# Fitting a minibinder to the helices of Prp

How can a small protein grip a surface that mixes greasy side chains, glycines and polar groups? The site on Prp, a ribosomal processing cysteine protease from Bacillota, poses this problem. Covering hydrocarbon is generally favorable, but the shapes must match, and any polar group taken out of water needs a new partner.

Target sequence: MTSVQFISFAGRLIGFEAWDHTGYAPAGKDIVCAGVSTLVQTTVLGLEKLIGIKVTVNQEKKTGHFYCRIASNTEEEKQVQADFVLHLTYLGLQQIATEYKDYVRVSIKEVEKNEV

Starting minibinder, 66 residues: SLLEVFREIVENYPPENVLYAMYLFGVLLMKQGFGEEAERLVEEFLERFPEYREEAERVRREVRSQ

The two are predicted to dock like this:
Amino acid sequence: MTSVQFISFAGRLIGFEAWDHTGYAPAGKDIVCAGVSTLVQTTVLGLEKLIGIKVTVNQEKKTGHFYCRIASNTEEEKQVQADFVLHLTYLGLQQIATEYKDYVRVSIKEVEKNEV
Amino acid sequence: SLLEVFREIVENYPPENVLYAMYLFGVLLMKQGFGEEAERLVEEFLERFPEYREEAERVRREVRSQ
Repeated sequence: MTSVQFISFAGRLIGFEAWDHTGYAPAGKDIVCAGVSTLVQTTVLGLEKLIGIKVTVNQEKKTGHFYCRIASNTEEEKQVQADFVLHLTYLGLQQIATEYKDYVRVSIKEVEKNEV
Repeated sequence: SLLEVFREIVENYPPENVLYAMYLFGVLLMKQGFGEEAERLVEEFLERFPEYREEAERVRREVRSQ
């Protein structure tokens, strides 16, 4: 089962962390894994290329680990745009989790500090 | 469904935000084998924002290439 936890600070999404594999099918044939991977990678592109935000990304394919966080000094207007982009990803992942309940789960964690 | 979520976004956001949502949800739907729903996103967008036809067609082509 893949877990995806979104990070919320001061009422806005600022990033997410994902870990483990879906376990739906073998590598190369796992459409659940492909859907999750597409969403998280497209999200990074949206933040970096569309909005122009500096983003910290860490990835370990062997464990299914993926980490994404916007820079803590991101200006207010871009934080609002990032929140929208991240919320779209959250909604997309919730849809996958609804269709594949034993393979994906999604949550939001509120944090008190905007730190890595 | 993502189509129902998309309709709410169409009603509440400017066209630039909706184009990004269309791309993101379109790619997801294509990967899940829901190509007809992916095409329906384009129809819903153009019903609301007909002046953005060229942008919508560019997004549609990009979605299909993924």

Every structure here is computed, and every verdict on binding is drawn from those models rather than from measurement.

The starting binder lays its second helix against target residues including Leu39, Thr42 and Leu88, while its first helix reaches the target's Phe84 and Gln95. All mutations are in the binder, and each design is compared with its parent, the best design so far.

## 1. Ser1 to Leu

Is the Ser1 to Leu design worth making for tighter binding? No, it is predicted to bind worse. Ser1, at the binder's tip, only grazes target Gln95. Leucine puts a greasy group in a probably exposed spot, but the design yields no reliable pose to confirm a cause.

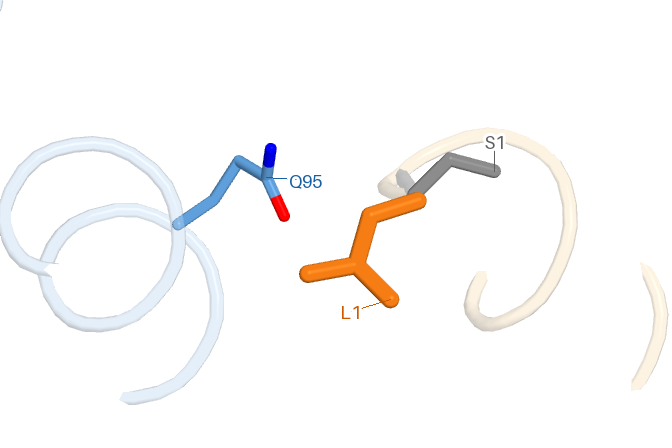
Ser1 to Leu, laid onto the parent's pose near target Gln95, with the old side chain gray, the new one orange and the target's residues blue. Throughout, dashed lines are the polar contacts of just the one model drawn; a bond that most other predictions lack is treated as absent in the text.

## 2. Leu28 to Ile

Is Leu28 to Ile likely to harm binding? Yes, harm is predicted. From the second helix, Leu28 rests against the target's Gly35, Leu39, Gly92 and Ile96. Isoleucine is equally large but branches closer to the backbone, which may fit poorly here. Its own placement is uncertain.

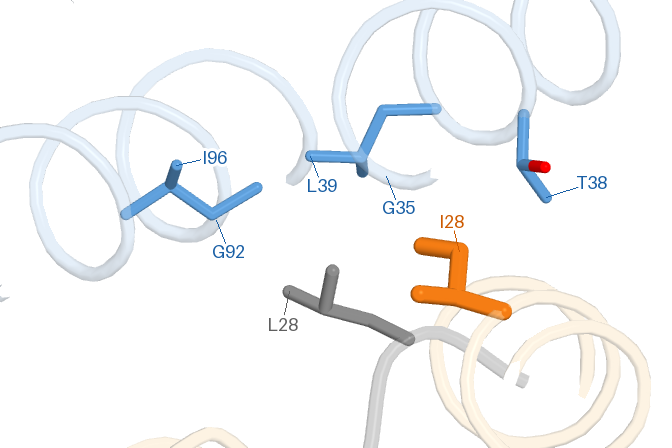
Leu28 to Ile among target Gly35, Thr38, Leu39, Gly92 and Ile96.

## 3. Tyr23 to Gln

Does Tyr23 to Gln make the binder stick better? No, computed binding is worse. Tyr23, in the second helix, lies against target Thr42. Flexible, polar glutamine may be a poor substitute for that broad ring, although its contacts cannot be assigned with confidence.

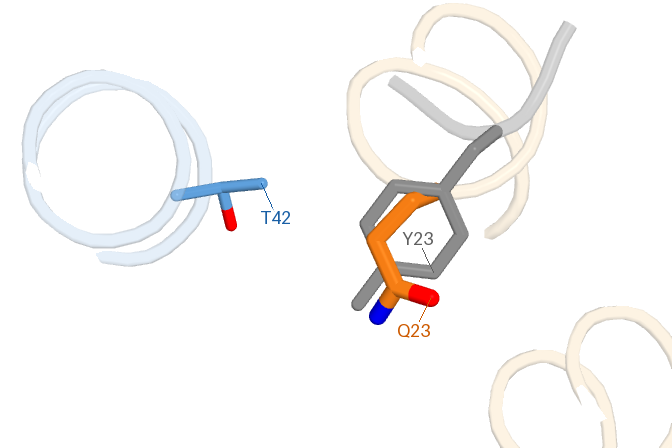
Tyr23 to Gln beside target Thr42.

## 4. Ser1 to Thr

Would Ser1 to Thr help or hurt the interaction? Neither, according to the prediction, so the parent stays. Threonine preserves the small, hydroxyl-bearing character of the serine that brushes target Gln95. That may be why it is tolerated where leucine is not, though this pose is also uncertain.

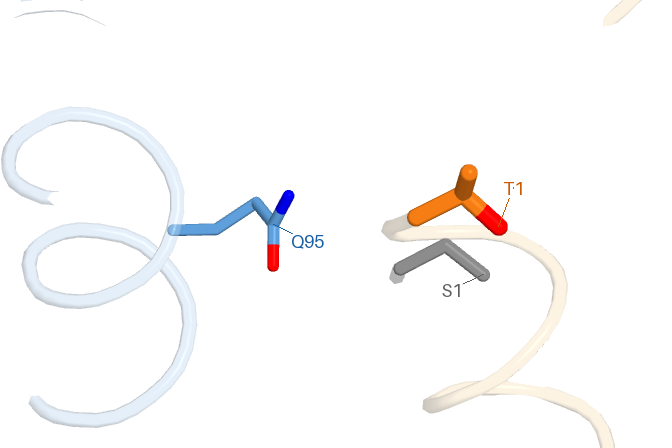
Ser1 to Thr near target Gln95.

## 5. Leu24 to Phe

Is binding diminished by Leu24 to Phe? Yes, predicted binding falls. Leu24 sits in the middle of the second helix, nestled among the target's Leu39, Thr42 and Leu88. A rigid aromatic ring may be too large for that space, but no dependable pose is available to show it.

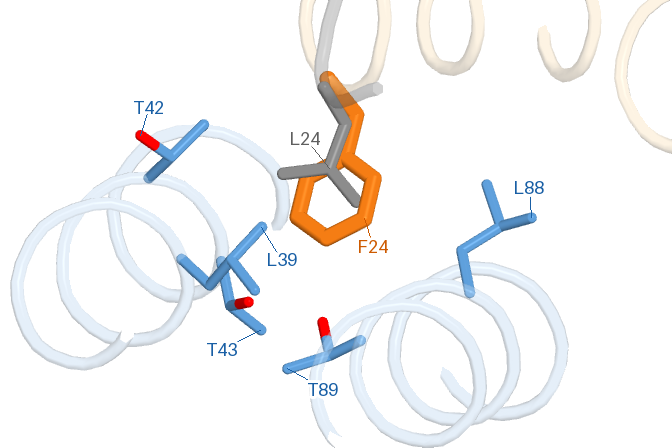
Leu24 to Phe among target Leu39, Thr42, Thr43, Leu88 and Thr89.

## 6. Phe34 to Arg

What does Phe34 to Arg do to binding? Modelled binding becomes stronger. Phe34, in the loop after the second helix, has no consistent partner on the target. Arginine forms a salt bridge with target Glu99, and this charge pairing plausibly outweighs a lost contact between binder Leu28 and target Gly92. This design becomes the parent.

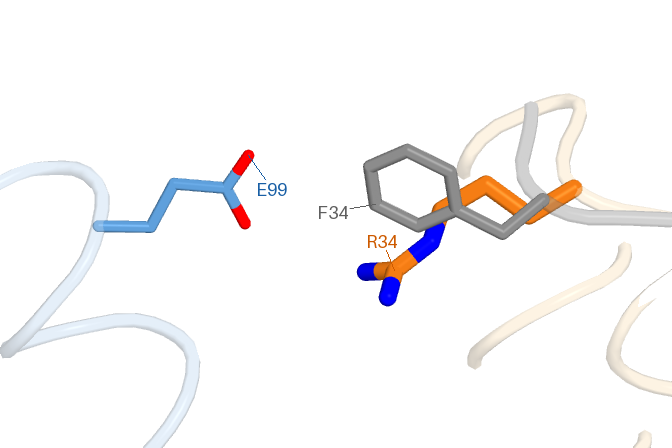
Phe34 to Arg beside target Glu99.

## 7. Leu24 to Ile

Is Leu24 to Ile worth synthesizing for a tighter grip? No, weaker binding is expected. Leucine touches the target's Leu39, Thr42 and Leu88, whereas isoleucine cannot be placed reliably. Since both phenylalanine and isoleucine fall short, the position seems to depend on leucine's shape as well as its greasiness.

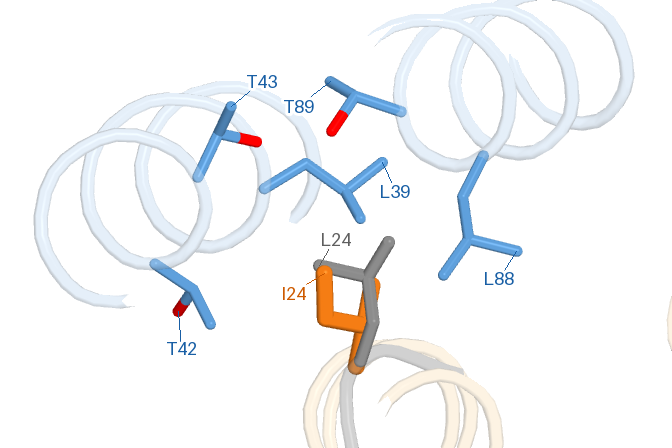
Leu24 to Ile among target Leu39, Thr42, Thr43, Leu88 and Thr89.

## 8. Lys31 to Tyr

Is Lys31 to Tyr likely to be harmful? Yes, it lowers predicted binding. Near the end of the second helix, Lys31 leans on target Thr38. Lysine can bend around a neighboring surface, while tyrosine's stiff ring may be harder to accommodate. The new contacts remain unresolved.

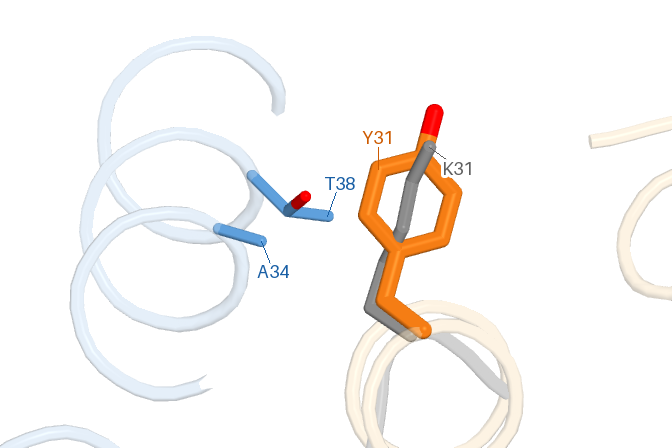
Lys31 to Tyr near target Ala34 and Thr38.

## 9. Val5 to Met

Does Val5 to Met improve the binder's hold? No, the modelled hold is weaker. Val5, in the first helix, meets target Leu91. Methionine is also hydrophobic but is longer and more flexible, so a compact side chain may suit this contact better. Without a trustworthy pose, that is only an inference.

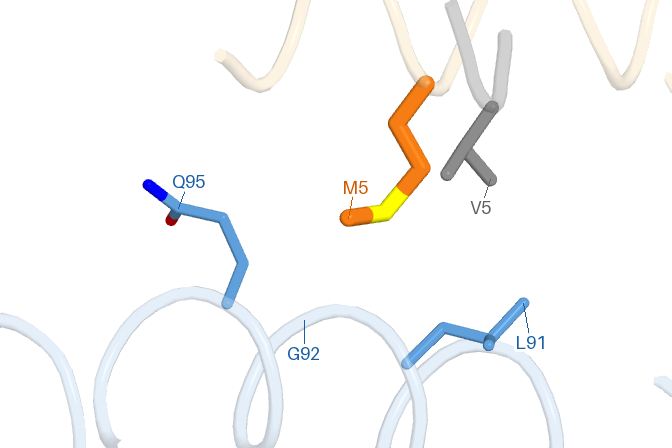
Val5 to Met near target Leu91, Gly92 and Gln95.

## 10. Ala21 to Ile

Would Ala21 to Ile help or hurt? It is predicted to hurt badly. Ala21 points its methyl group from the second helix onto target Leu88. The design has no well-defined pose, but the likely problem is room: isoleucine could wedge apart helices that alanine lets sit close together.

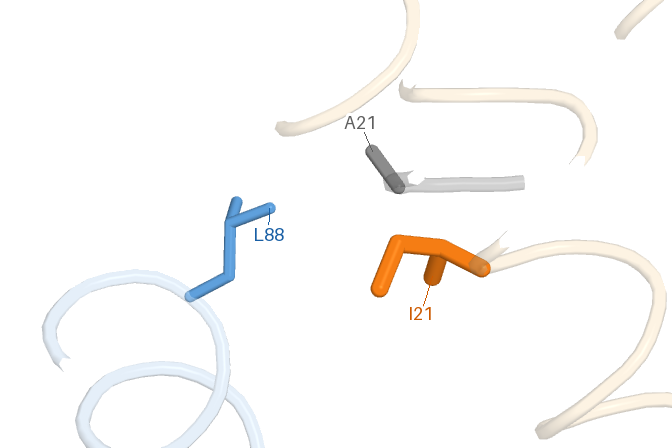
Ala21 to Ile beside target Leu88.

## 11. Leu28 to Ser

Does Leu28 to Ser diminish binding? No, predicted binding is greatly enhanced. In the parent, Leu28 touches the target's Gly35, Leu39 and Ile96. Serine keeps the Leu39 contact and hydrogen-bonds to the backbone of Gly35, which has no side chain to shield it.

Neighbors gain contacts too: binder Phe25 with target Gly92, binder Lys31 with target Ala34, and binder Gln32 with target Ile96. This suggests that serine lets the helix settle in a way that neither leucine nor isoleucine allows. Ser28 joins Arg34 in the new parent.

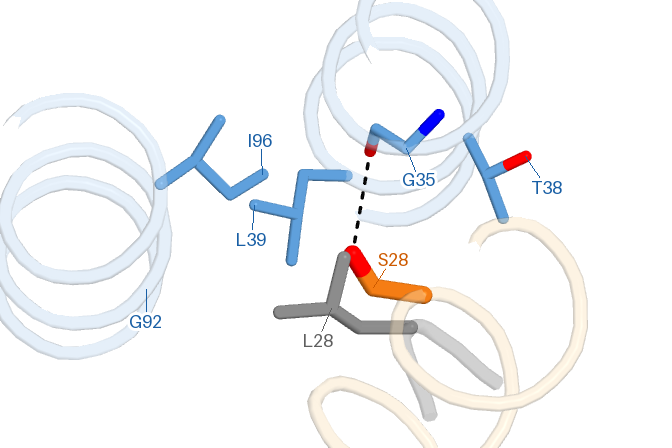
Leu28 to Ser among target Gly35, Thr38, Leu39, Gly92 and Ile96.

## 12. Gln32 to Glu

What consequence does Gln32 to Glu have? Computed binding becomes much weaker. Gln32, at the end of the second helix, rests on target Ile96. Glutamate has nearly the same shape but carries a charge, which is probably costly to shelter beside hydrocarbon. The model does not settle where it would sit.

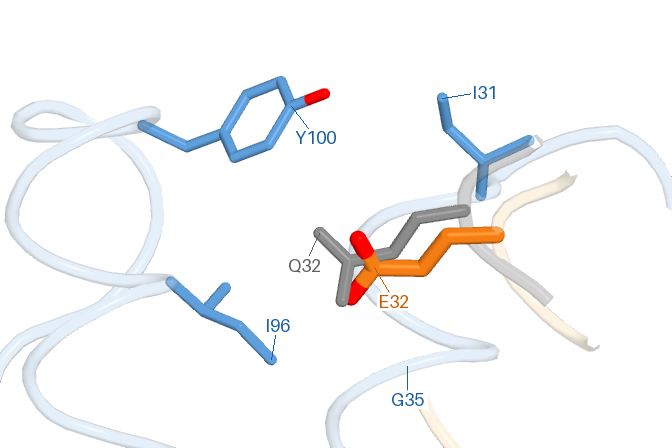
Gln32 to Glu near target Ile31, Gly35, Ile96 and Tyr100.

## 13. Lys31 to Ala

Is Lys31 to Ala worth making for tighter binding? Yes, it is predicted to bind better. Lys31 contacts the target's Ala34 and Thr38. Alanine keeps only the former, while binder Val27 gains a contact with target Thr42. Alanine favors helices and may relieve crowding, which would also fit the poor result with tyrosine. Ala31 is carried forward.

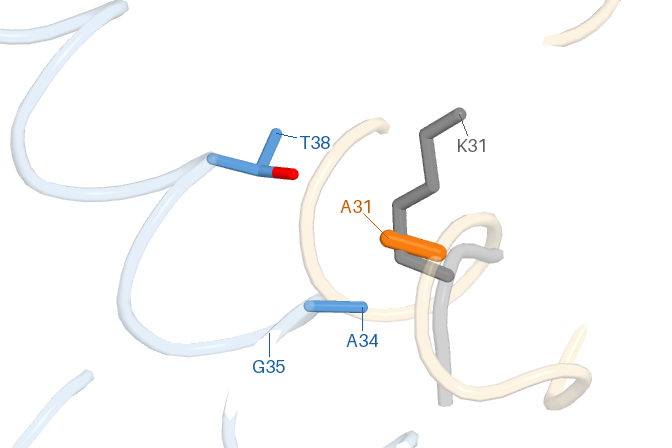
Lys31 to Ala near target Ala34, Gly35 and Thr38.

## 14. Asn17 to Ile

Is Asn17 to Ile likely to damage binding? Yes, and the predicted loss is large. At this position early in the second helix, both side chains touch target Phe84. Farther along, binder Phe25 loses its contact with target Gly92. The helix may shift, but the contacts do not explain so large a drop.

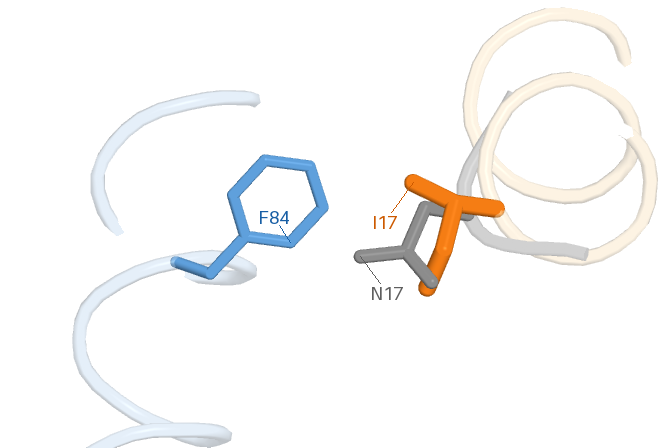
Asn17 to Ile beside target Phe84.

## 15. Phe25 to Gln

Does Phe25 to Gln make the binder stick better? No, modelled binding is far worse. Phe25, in the second helix, covers the target's Leu88 and Gly92, and glutamine trades that packing for a hydrogen bond to the Leu88 backbone. Binder Tyr20 also gains a hydrogen bond to the backbone of target Thr42, and binder Arg34 gains packing against target Glu99.

However, the binder's Ser1 loses its backbone hydrogen bond to target Gln95, its Val5 leaves that same residue, and its Ile9 leaves target Leu88. The new contacts apparently cannot make up for losing the ring and loosening the first helix.

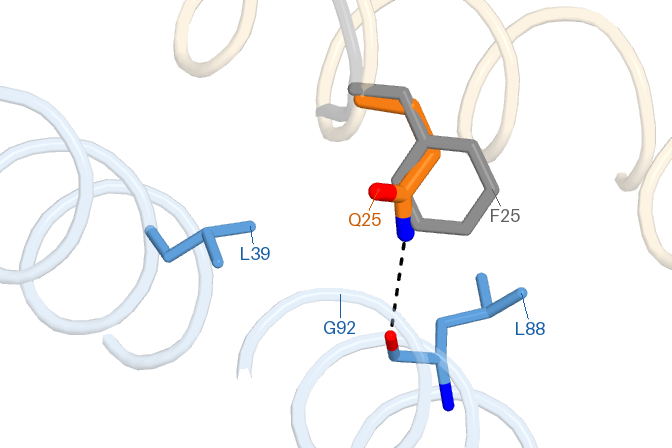
Phe25 to Gln near target Leu39, Leu88 and Gly92.

## 16. Leu2 to Thr

Would Leu2 to Thr help or hurt? Neither, really: predicted binding is about the same, and the parent is kept. Leu2, at the start of the first helix, lies against target Gln95, which the shorter threonine only skims. This peripheral packing seems to contribute little.

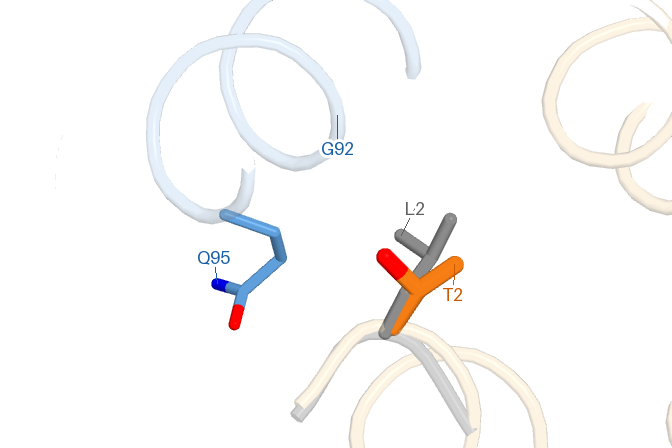
Leu2 to Thr near target Gly92 and Gln95.

## What Prp wants from a binder

The best design combines Phe34 to Arg, Leu28 to Ser and Lys31 to Ala. It is predicted to bind far better than the start, with a confidently modelled interface.

Its sequence: SLLEVFREIVENYPPENVLYAMYLFGVSLMAQGRGEEAERLVEEFLERFPEYREEAERVRREVRSQ

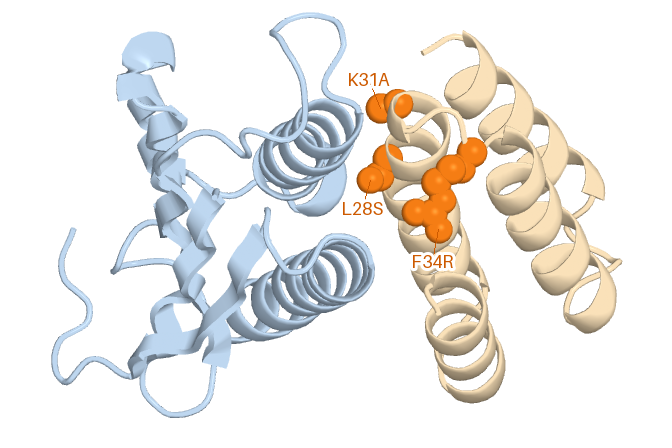
The whole final complex, with the target pale blue, the binder pale orange and the side chains that differ from the start as orange spheres.

The predictions favor a closely fitted hydrophobic core along the binder's second helix. Its Tyr20, Ala21, Leu24 and Phe25 gather around target Leu88, while its Tyr23 and Val27 cover target Thr42. Among the side chains compared, the preferences are for alanine at 21, leucine at 24 and aromatic rings at 23 and 25. The first helix adds a compact Val5 against target Leu91.

Where the binder passes the target's Ala34 and Gly35, the predictions favor small residues: serine at 28 to bond with the target backbone, and alanine at 31. Just beyond, they favor neutral glutamine at 32 and a positive arginine at 34 to pair with target Glu99.

Binder positions 1 and 2 tolerate threonine without predicted gain, though leucine at 1 is disfavored. Above all, the predictions argue against isoleucine at 17 or 21, a negative charge at 32, and exchanging the ring at 25 for a polar amide.